A tryptophan sits on a helix of the target, an RDD domain-containing protein from Furfurilactobacillus, beside a largely hydrophobic surface dotted with polar side chains. An 88-residue minibinder is modelled with two helices lying against this site. Every structure and every effect on binding described here is predicted by computer, not measured.

Target sequence: MNRDDIFARLGSLLSQMKWVNRLQLLFDFLMFYGAWQVFFGAQPAMLFGVAMPRTNAAMVTFLFAMISWSFSAIRSNYRRQGLMLISTLKGKTLSEEETNVIRQFK

Starting binder sequence: PPPTPQEEANRLFRASLGLVLETAANIFEHSRKRQRYLERRDQYGPEEQREIERRFDERLRELEAMFAEAMRVFGEFLEAAARAKAAA

Each step mutates the parent, meaning the best design so far. Numbered positions always belong to the binder, and target residues are identified as such.

Problem: The first step makes F to Y at position 13, V to I at position 20 and S to T at position 31. F13 touches target S70 and I74, V20 meets target L63, M66 and I67, and S31 touches target M52 and hydrogen-bonds to target N56. How does the variant bind compared with the parent?

Solution: Far more weakly, by prediction, so the parent stays. All three positions keep their partners, and T31 adds target V50, which leaves the drop unexplained.

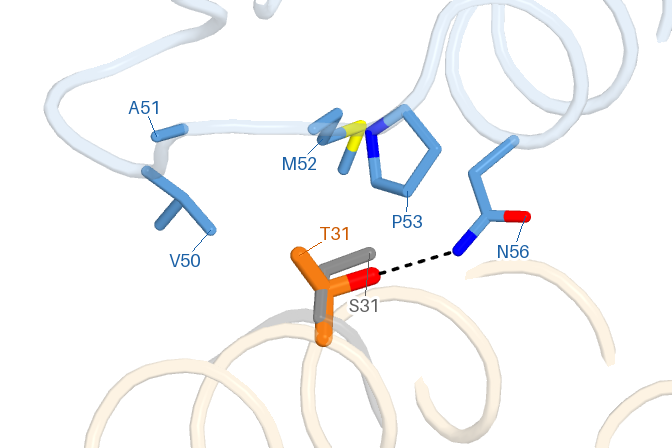
S to T at position 31, with the old side chain in gray, the new in orange, and target residues including V50, M52 and N56 in blue. In every panel, a dashed line is a polar contact in that particular model; the text goes by what most predictions agree on, which may be fewer bonds.

Problem: Take L to Q at position 60 and M to I at position 71, both on the second helix. L60 grazes target N56 and M59, while M71 rests on target M66. Would binding suffer?

Solution: No, it is predicted to improve, and both mutations carry forward. Q60 hydrogen-bonds to target N56, and I71 settles against target F62. An amide plausibly suits the asparagine better than leucine does, though either mutation could be responsible.

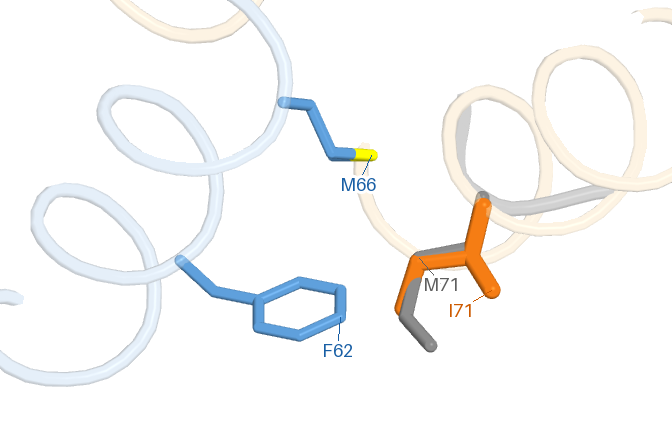
M to I at position 71, beside target F62 and M66.

Problem: Consider Q to K at position 6, F to Y at position 28 and E to Q at position 64. Q6 has no stable partner, F28 nestles among target L47, F48, V50, M52, V60 and F64, and E64 touches target M59. Is this a stronger or weaker candidate?

Solution: Neither; its predicted binding is about equal, and the parent stays. Y28 keeps target V50 and hydrogen-bonds to the backbone of target F48, while binder S31 regains its bond to target N56. These bonds may offset the lost hydrophobic packing.

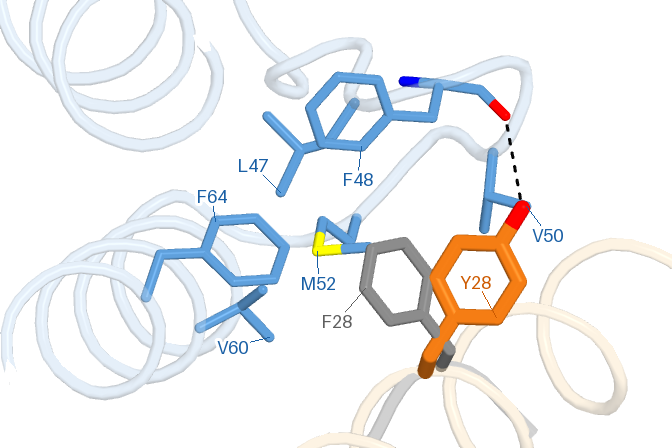
F to Y at position 28, among target F48, V50, M52 and V60.

Problem: This step makes T to Y at position 23 and R to F at position 34. T23 sits against target L63, and R34 skims target P53. Is binding tightened or loosened?

Solution: Greatly loosened, in the model. Y23 spreads over target M59, V60 and L63, while F34 finds no lasting partner. Binder I27 loses target M59 and binder F28 loses target V60, suggesting that the tyrosine crowds its neighbours.

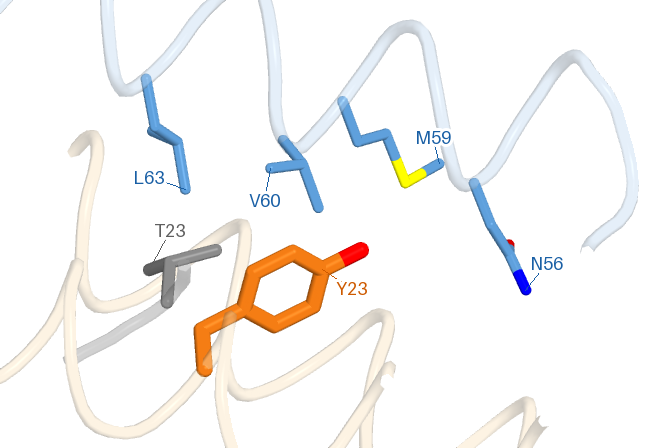
T to Y at position 23, facing target M59, V60 and L63.

Problem: Next come F to T at position 28, R to I at position 32 and F to Y at position 67. F28 fills the patch around target F48 and V60, R32 brushes target V50, and F67 lies on target M59, F62 and L63. Does complementarity improve?

Solution: No, predicted binding worsens sharply. The binder cannot be placed reliably, so there are no new contacts to read. Adding hydroxyl groups at two hydrophobic patches may be the cost.

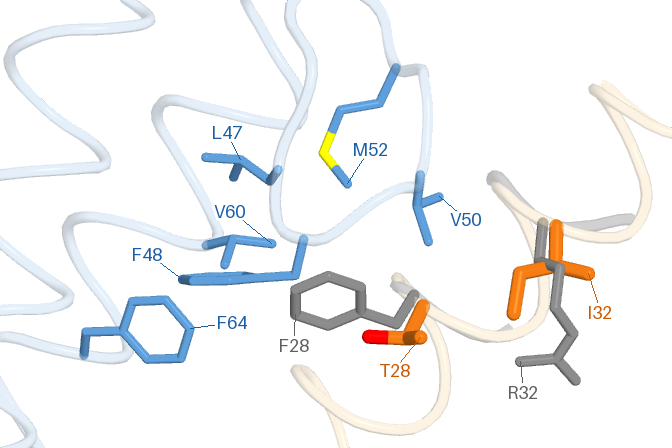
F to T at position 28 and R to I at position 32, laid onto the parent's pose near target F48, V50 and V60.

Problem: I27 touches target N56, M59 and V60, and L78 leans on the target tryptophan, W69. Does I to M at position 27, with L to Y at position 78, help or hurt?

Solution: It hurts predicted binding. Y78 still meets target W69, but M27 loses target N56. Flexible methionine may fit less snugly than branched isoleucine, although the tyrosine could also contribute.

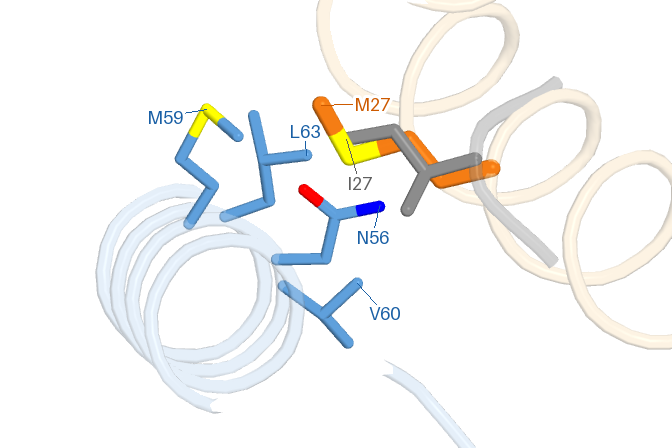
I to M at position 27, near target N56, M59 and V60.

Problem: Now take F to V at position 13 and F to Q at position 67. The first ring lies by target S70 and I74, the second on target M59, F62 and L63. How does binding compare with the parent's?

Solution: It is predicted to be much weaker, and no trustworthy arrangement of the complex emerges. Glutamine is probably a poor match for the greasy patch under position 67, but its effect cannot be separated from the valine's.

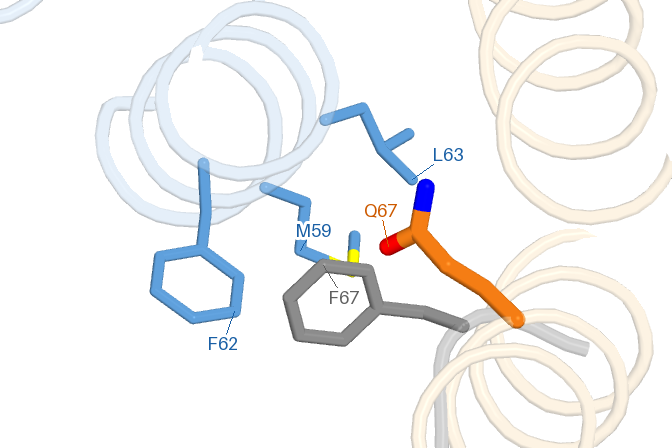
F to Q at position 67, laid onto the parent's pose beside target M59, F62 and L63.

Problem: This variant has L to A at position 17, L to M at position 21 and F to I at position 67. L17 grazes target I67 and S70, L21 touches target I67, and binder F67 spans target M59, F62 and L63. Is it stronger or weaker?

Solution: Far weaker, the prediction says. A17 has no consistent contact, M21 keeps its partner, and the isoleucine at position 67 reaches only target M59. Hydrophobicity alone may not replace the reach of a flat ring.

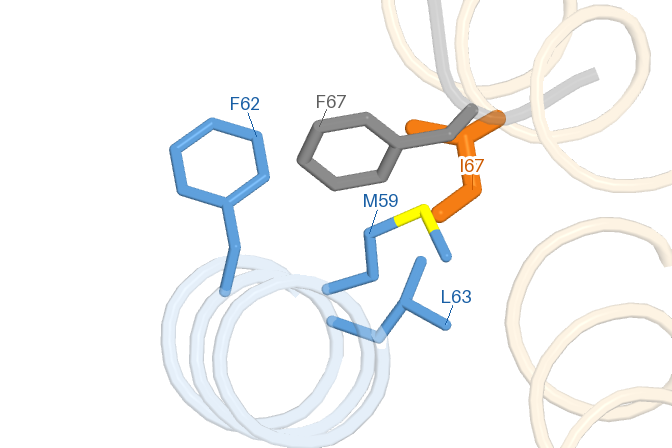
F to I at position 67, against target M59, F62 and L63.

Problem: L17 lightly meets target I67 and S70, as R32 does target V50. With L to R at position 17 and R to M at position 32, does binding tighten or loosen?

Solution: It loosens, by the look of the model. M32 rests more fully on target V50, but R17 holds on to nothing. A charge without a partner beside target I67 is a plausible cause.

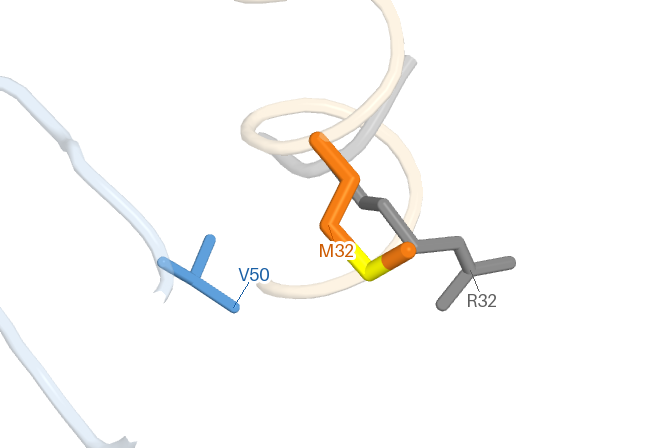
R to M at position 32, next to target V50.

Problem: Try I to Y at position 27 and S to F at position 31. I27 contacts target N56, M59 and V60, and S31 contacts target M52. Is the fit improved?

Solution: No, computed binding is about unchanged, and the parent stays. Y27 keeps the same partners and F31 adds target P53 and N56. Losses nearby may cancel any gain: binder Q35 gives up a hydrogen bond to the backbone of target A51, and binder E64 leaves target M59.

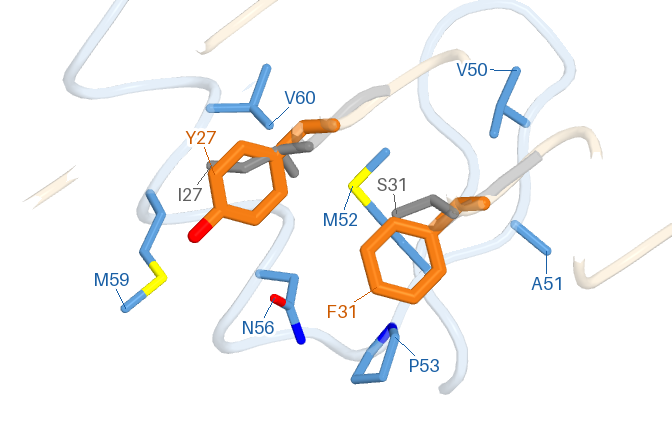
I to Y at position 27 and S to F at position 31, near target M52, P53, N56 and V60.

Problem: Q60 hydrogen-bonds to target N56, and E64 lies along target M59. Does Q to H at position 60, with E to M at position 64, help or hurt?

Solution: Neither, as predicted binding goes, so the parent is kept. Both contacts survive. Histidine can apparently stand in as the hydrogen-bonding partner, and position 64 seems not to need a charge.

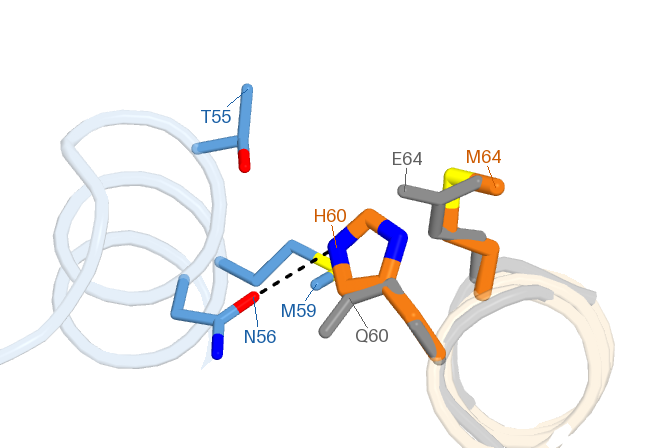
Q to H at position 60 and E to M at position 64, beside target T55, N56 and M59.

Problem: Here the mutations are R to L at position 32 and R to W at position 34. The arginines only skim target V50 and P53, respectively. How does this variant bind?

Solution: Much as the parent does in the model, so it is not adopted. L32 sits on target V50, W34 gains no firm contact, and binder Q35 loses its bond to target A51. Extra hydrophobicity at this edge appears to buy little.

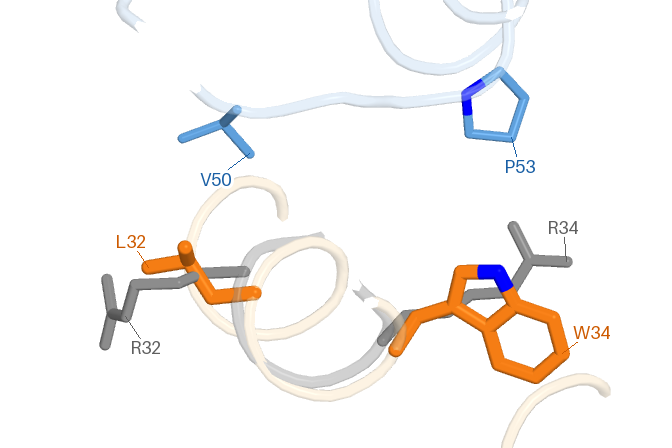
R to L at position 32 and R to W at position 34, near target V50 and P53.

Problem: F67 covers target M59, F62 and L63, and A70 just reaches target L63 and M66. With F to H at position 67 and A to T at position 70, would binding suffer?

Solution: Yes, it is expected to suffer badly. The binder shifts, H67 retains only target M59, T70 has no regular partner, and binder L78 leaves target W69. A smaller, polar ring may anchor the second helix poorly, though the threonine could share the blame.

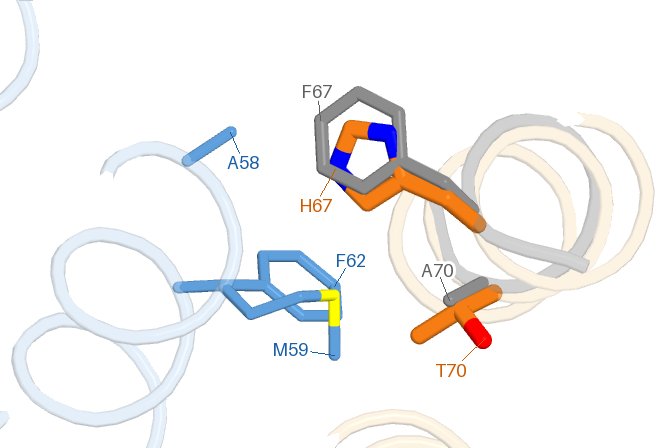
F to H at position 67 and A to T at position 70, with the parent laid onto the new pose near target A58, M59 and F62.

Problem: Combine R to V at position 32, Q to M at position 35 and F to Y at position 67. R32 brushes target V50, Q35 hydrogen-bonds to the backbone of target A51, and F67 covers target M59, F62 and L63. Is the candidate stronger or weaker?

Solution: Weaker, it seems from the model. V32 meets target V50 and Y67 keeps the ring's partners, but M35 cannot make the backbone bond. That loss, or a hydroxyl in hydrophobic surroundings, could account for the decline.

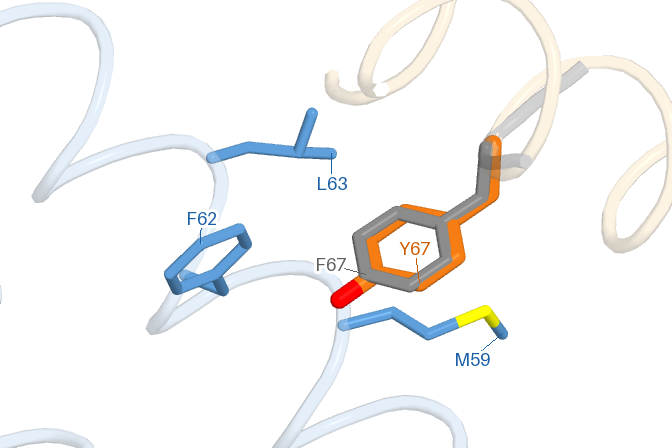
F to Y at position 67, over target M59, F62 and L63.

Problem: This step makes V to K at position 20, E to V at position 64 and L to I at position 78. V20 sits among target L63, M66 and I67, E64 touches target M59, and L78 touches target W69. Is binding tightened or loosened?

Solution: Loosened a great deal, by prediction, and the binder lands differently. K20 forms a salt bridge with target D28 and touches target M31, V64 meets target F39, and I78 has no settled contact. The original site probably cannot accommodate a buried charge at position 20.

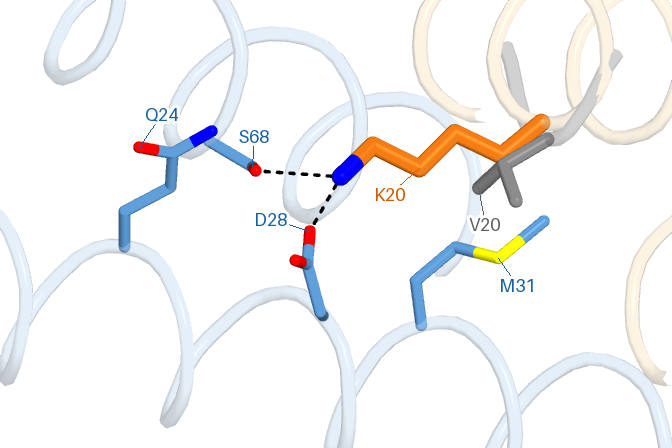
V to K at position 20, with the parent laid onto the new pose near target D28 and M31.

Problem: F28 contacts target L47, F48, V50, M52, V60 and F64, while F74 lies against target M66 and W69. Does F to I at position 28, with F to K at position 74, improve complementarity?

Solution: Yes, predicted binding improves, and this becomes the parent. I28 touches only target F48 and V60, while K74 keeps the old partners, presumably through its hydrocarbon stem. Binder L17 now rests on target S70, and binder S31 bonds to target N56. The helices may seat better, but neither mutation can be credited alone.

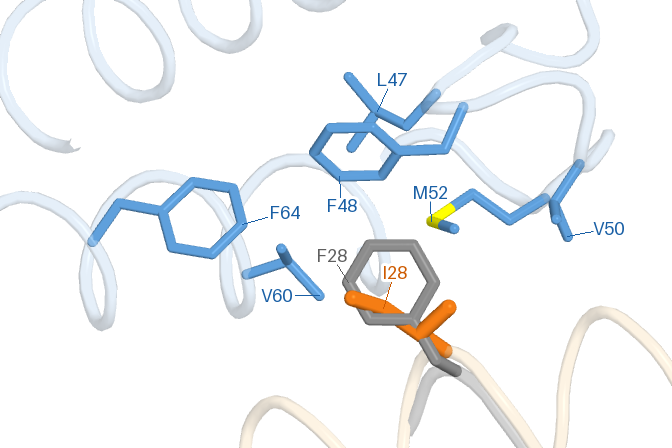
F to I at position 28, among target F48, V50, V60 and F64.

Problem: Take F to N at position 13, V to N at position 20 and K to F at position 74. F13 touches target W69, S70, A73 and I74, V20 meets target L63, M66 and I67, and K74 meets target M66 and W69. Would binding suffer?

Solution: No, computed binding improves, and all three mutations carry forward. N13 hydrogen-bonds to the side chain and backbone of target S70, while N20 and F74 keep their predecessors' partners. Binder L17 gains target I67 and F71, and binder L21 gains target F27. The new bonds and added packing may both contribute.

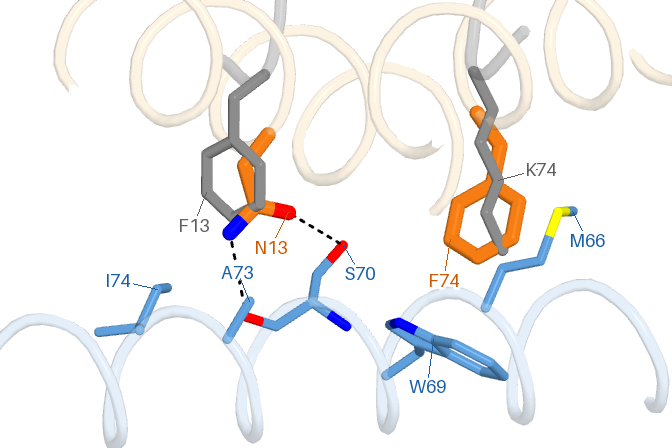
F to N at position 13 and K to F at position 74, near target M66, W69 and S70.

Problem: Consider T to S at position 23, I to L at position 28 and L to I at position 78. T23 touches target L63, I28 touches target F48 and V60, and L78 touches target W69. Do these help or hurt?

Solution: Neither, in the prediction, and the parent stays. Each replacement keeps the same partners, although binder Q35 slips off target A51. These positions seem to tolerate close chemical relatives.

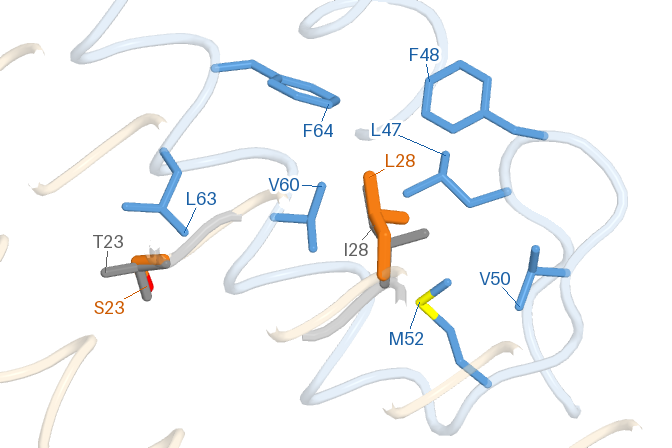
I to L at position 28 and T to S at position 23, beside target F48, V60 and L63.

Problem: N13 hydrogen-bonds to target S70, and A24 sits against target L63. How does a variant with N to Y at position 13 and A to W at position 24 compare with the parent?

Solution: It is predicted to bind more weakly. Y13 touches target S70, F71 and I74 without the hydrogen bonds, and W24 extends to target F64. Binder L17 loses target S70 and binder L21 loses target F27, so the bulky rings may prop the first helix away.

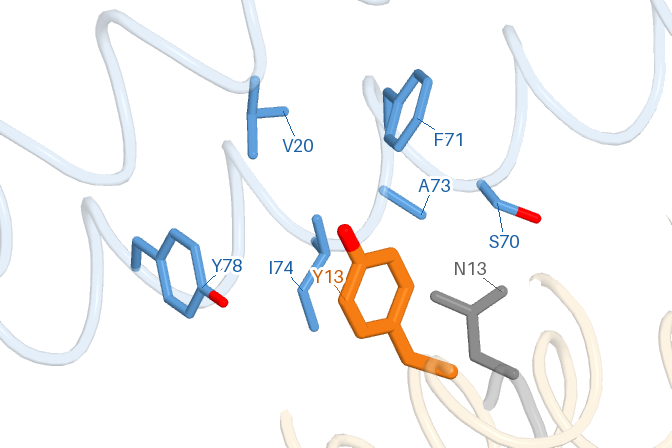
N to Y at position 13, near target S70, F71 and I74.

The best design overall is the parent of that last step, and its predicted binding is far better than the starting binder's, with a confidently modelled interface. It carries F to N at position 13, V to N at position 20, F to I at position 28, L to Q at position 60 and M to I at position 71.

Final binder sequence: PPPTPQEEANRLNRASLGLNLETAANIIEHSRKRQRYLERRDQYGPEEQREIERRFDERQRELEAMFAEAIRVFGEFLEAAARAKAAA

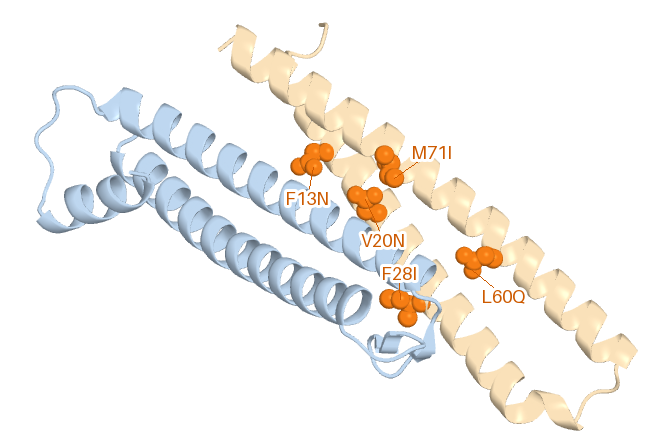
The whole final complex, with the target in pale blue, the binder in pale orange and the side chains that differ from the start as orange spheres.

For this target, the predictions favor a hydrophobic face flanked by hydrogen bonds. On the second helix, they favor phenylalanine at position 67, over target M59, F62 and L63. Every variant replacing it fares worse, though each also carries other mutations. Binder I71 adds contact with target F62, and binder F74 and L78 lie against target W69.

On the first helix, the favored design puts aliphatic side chains at positions 17 and 21, by target I67, and at positions 27 and 28, by target V60. Positions 23 and 24 stay small against target L63, and position 20 is compact and uncharged. Polar side chains meet polar partners: binder N13 bonds to target S70, binder S31 and Q60 to target N56, and binder Q6 to target R80.

The predictions argue against positive charge at positions 17 and 20, large rings at positions 23 and 24, and smaller or more polar residues at position 67. Added hydrophobic bulk at positions 31, 32 and 34 brings no predicted gain in the combinations tried, so matching the target's local shape and chemistry appears to matter more than touching more of it.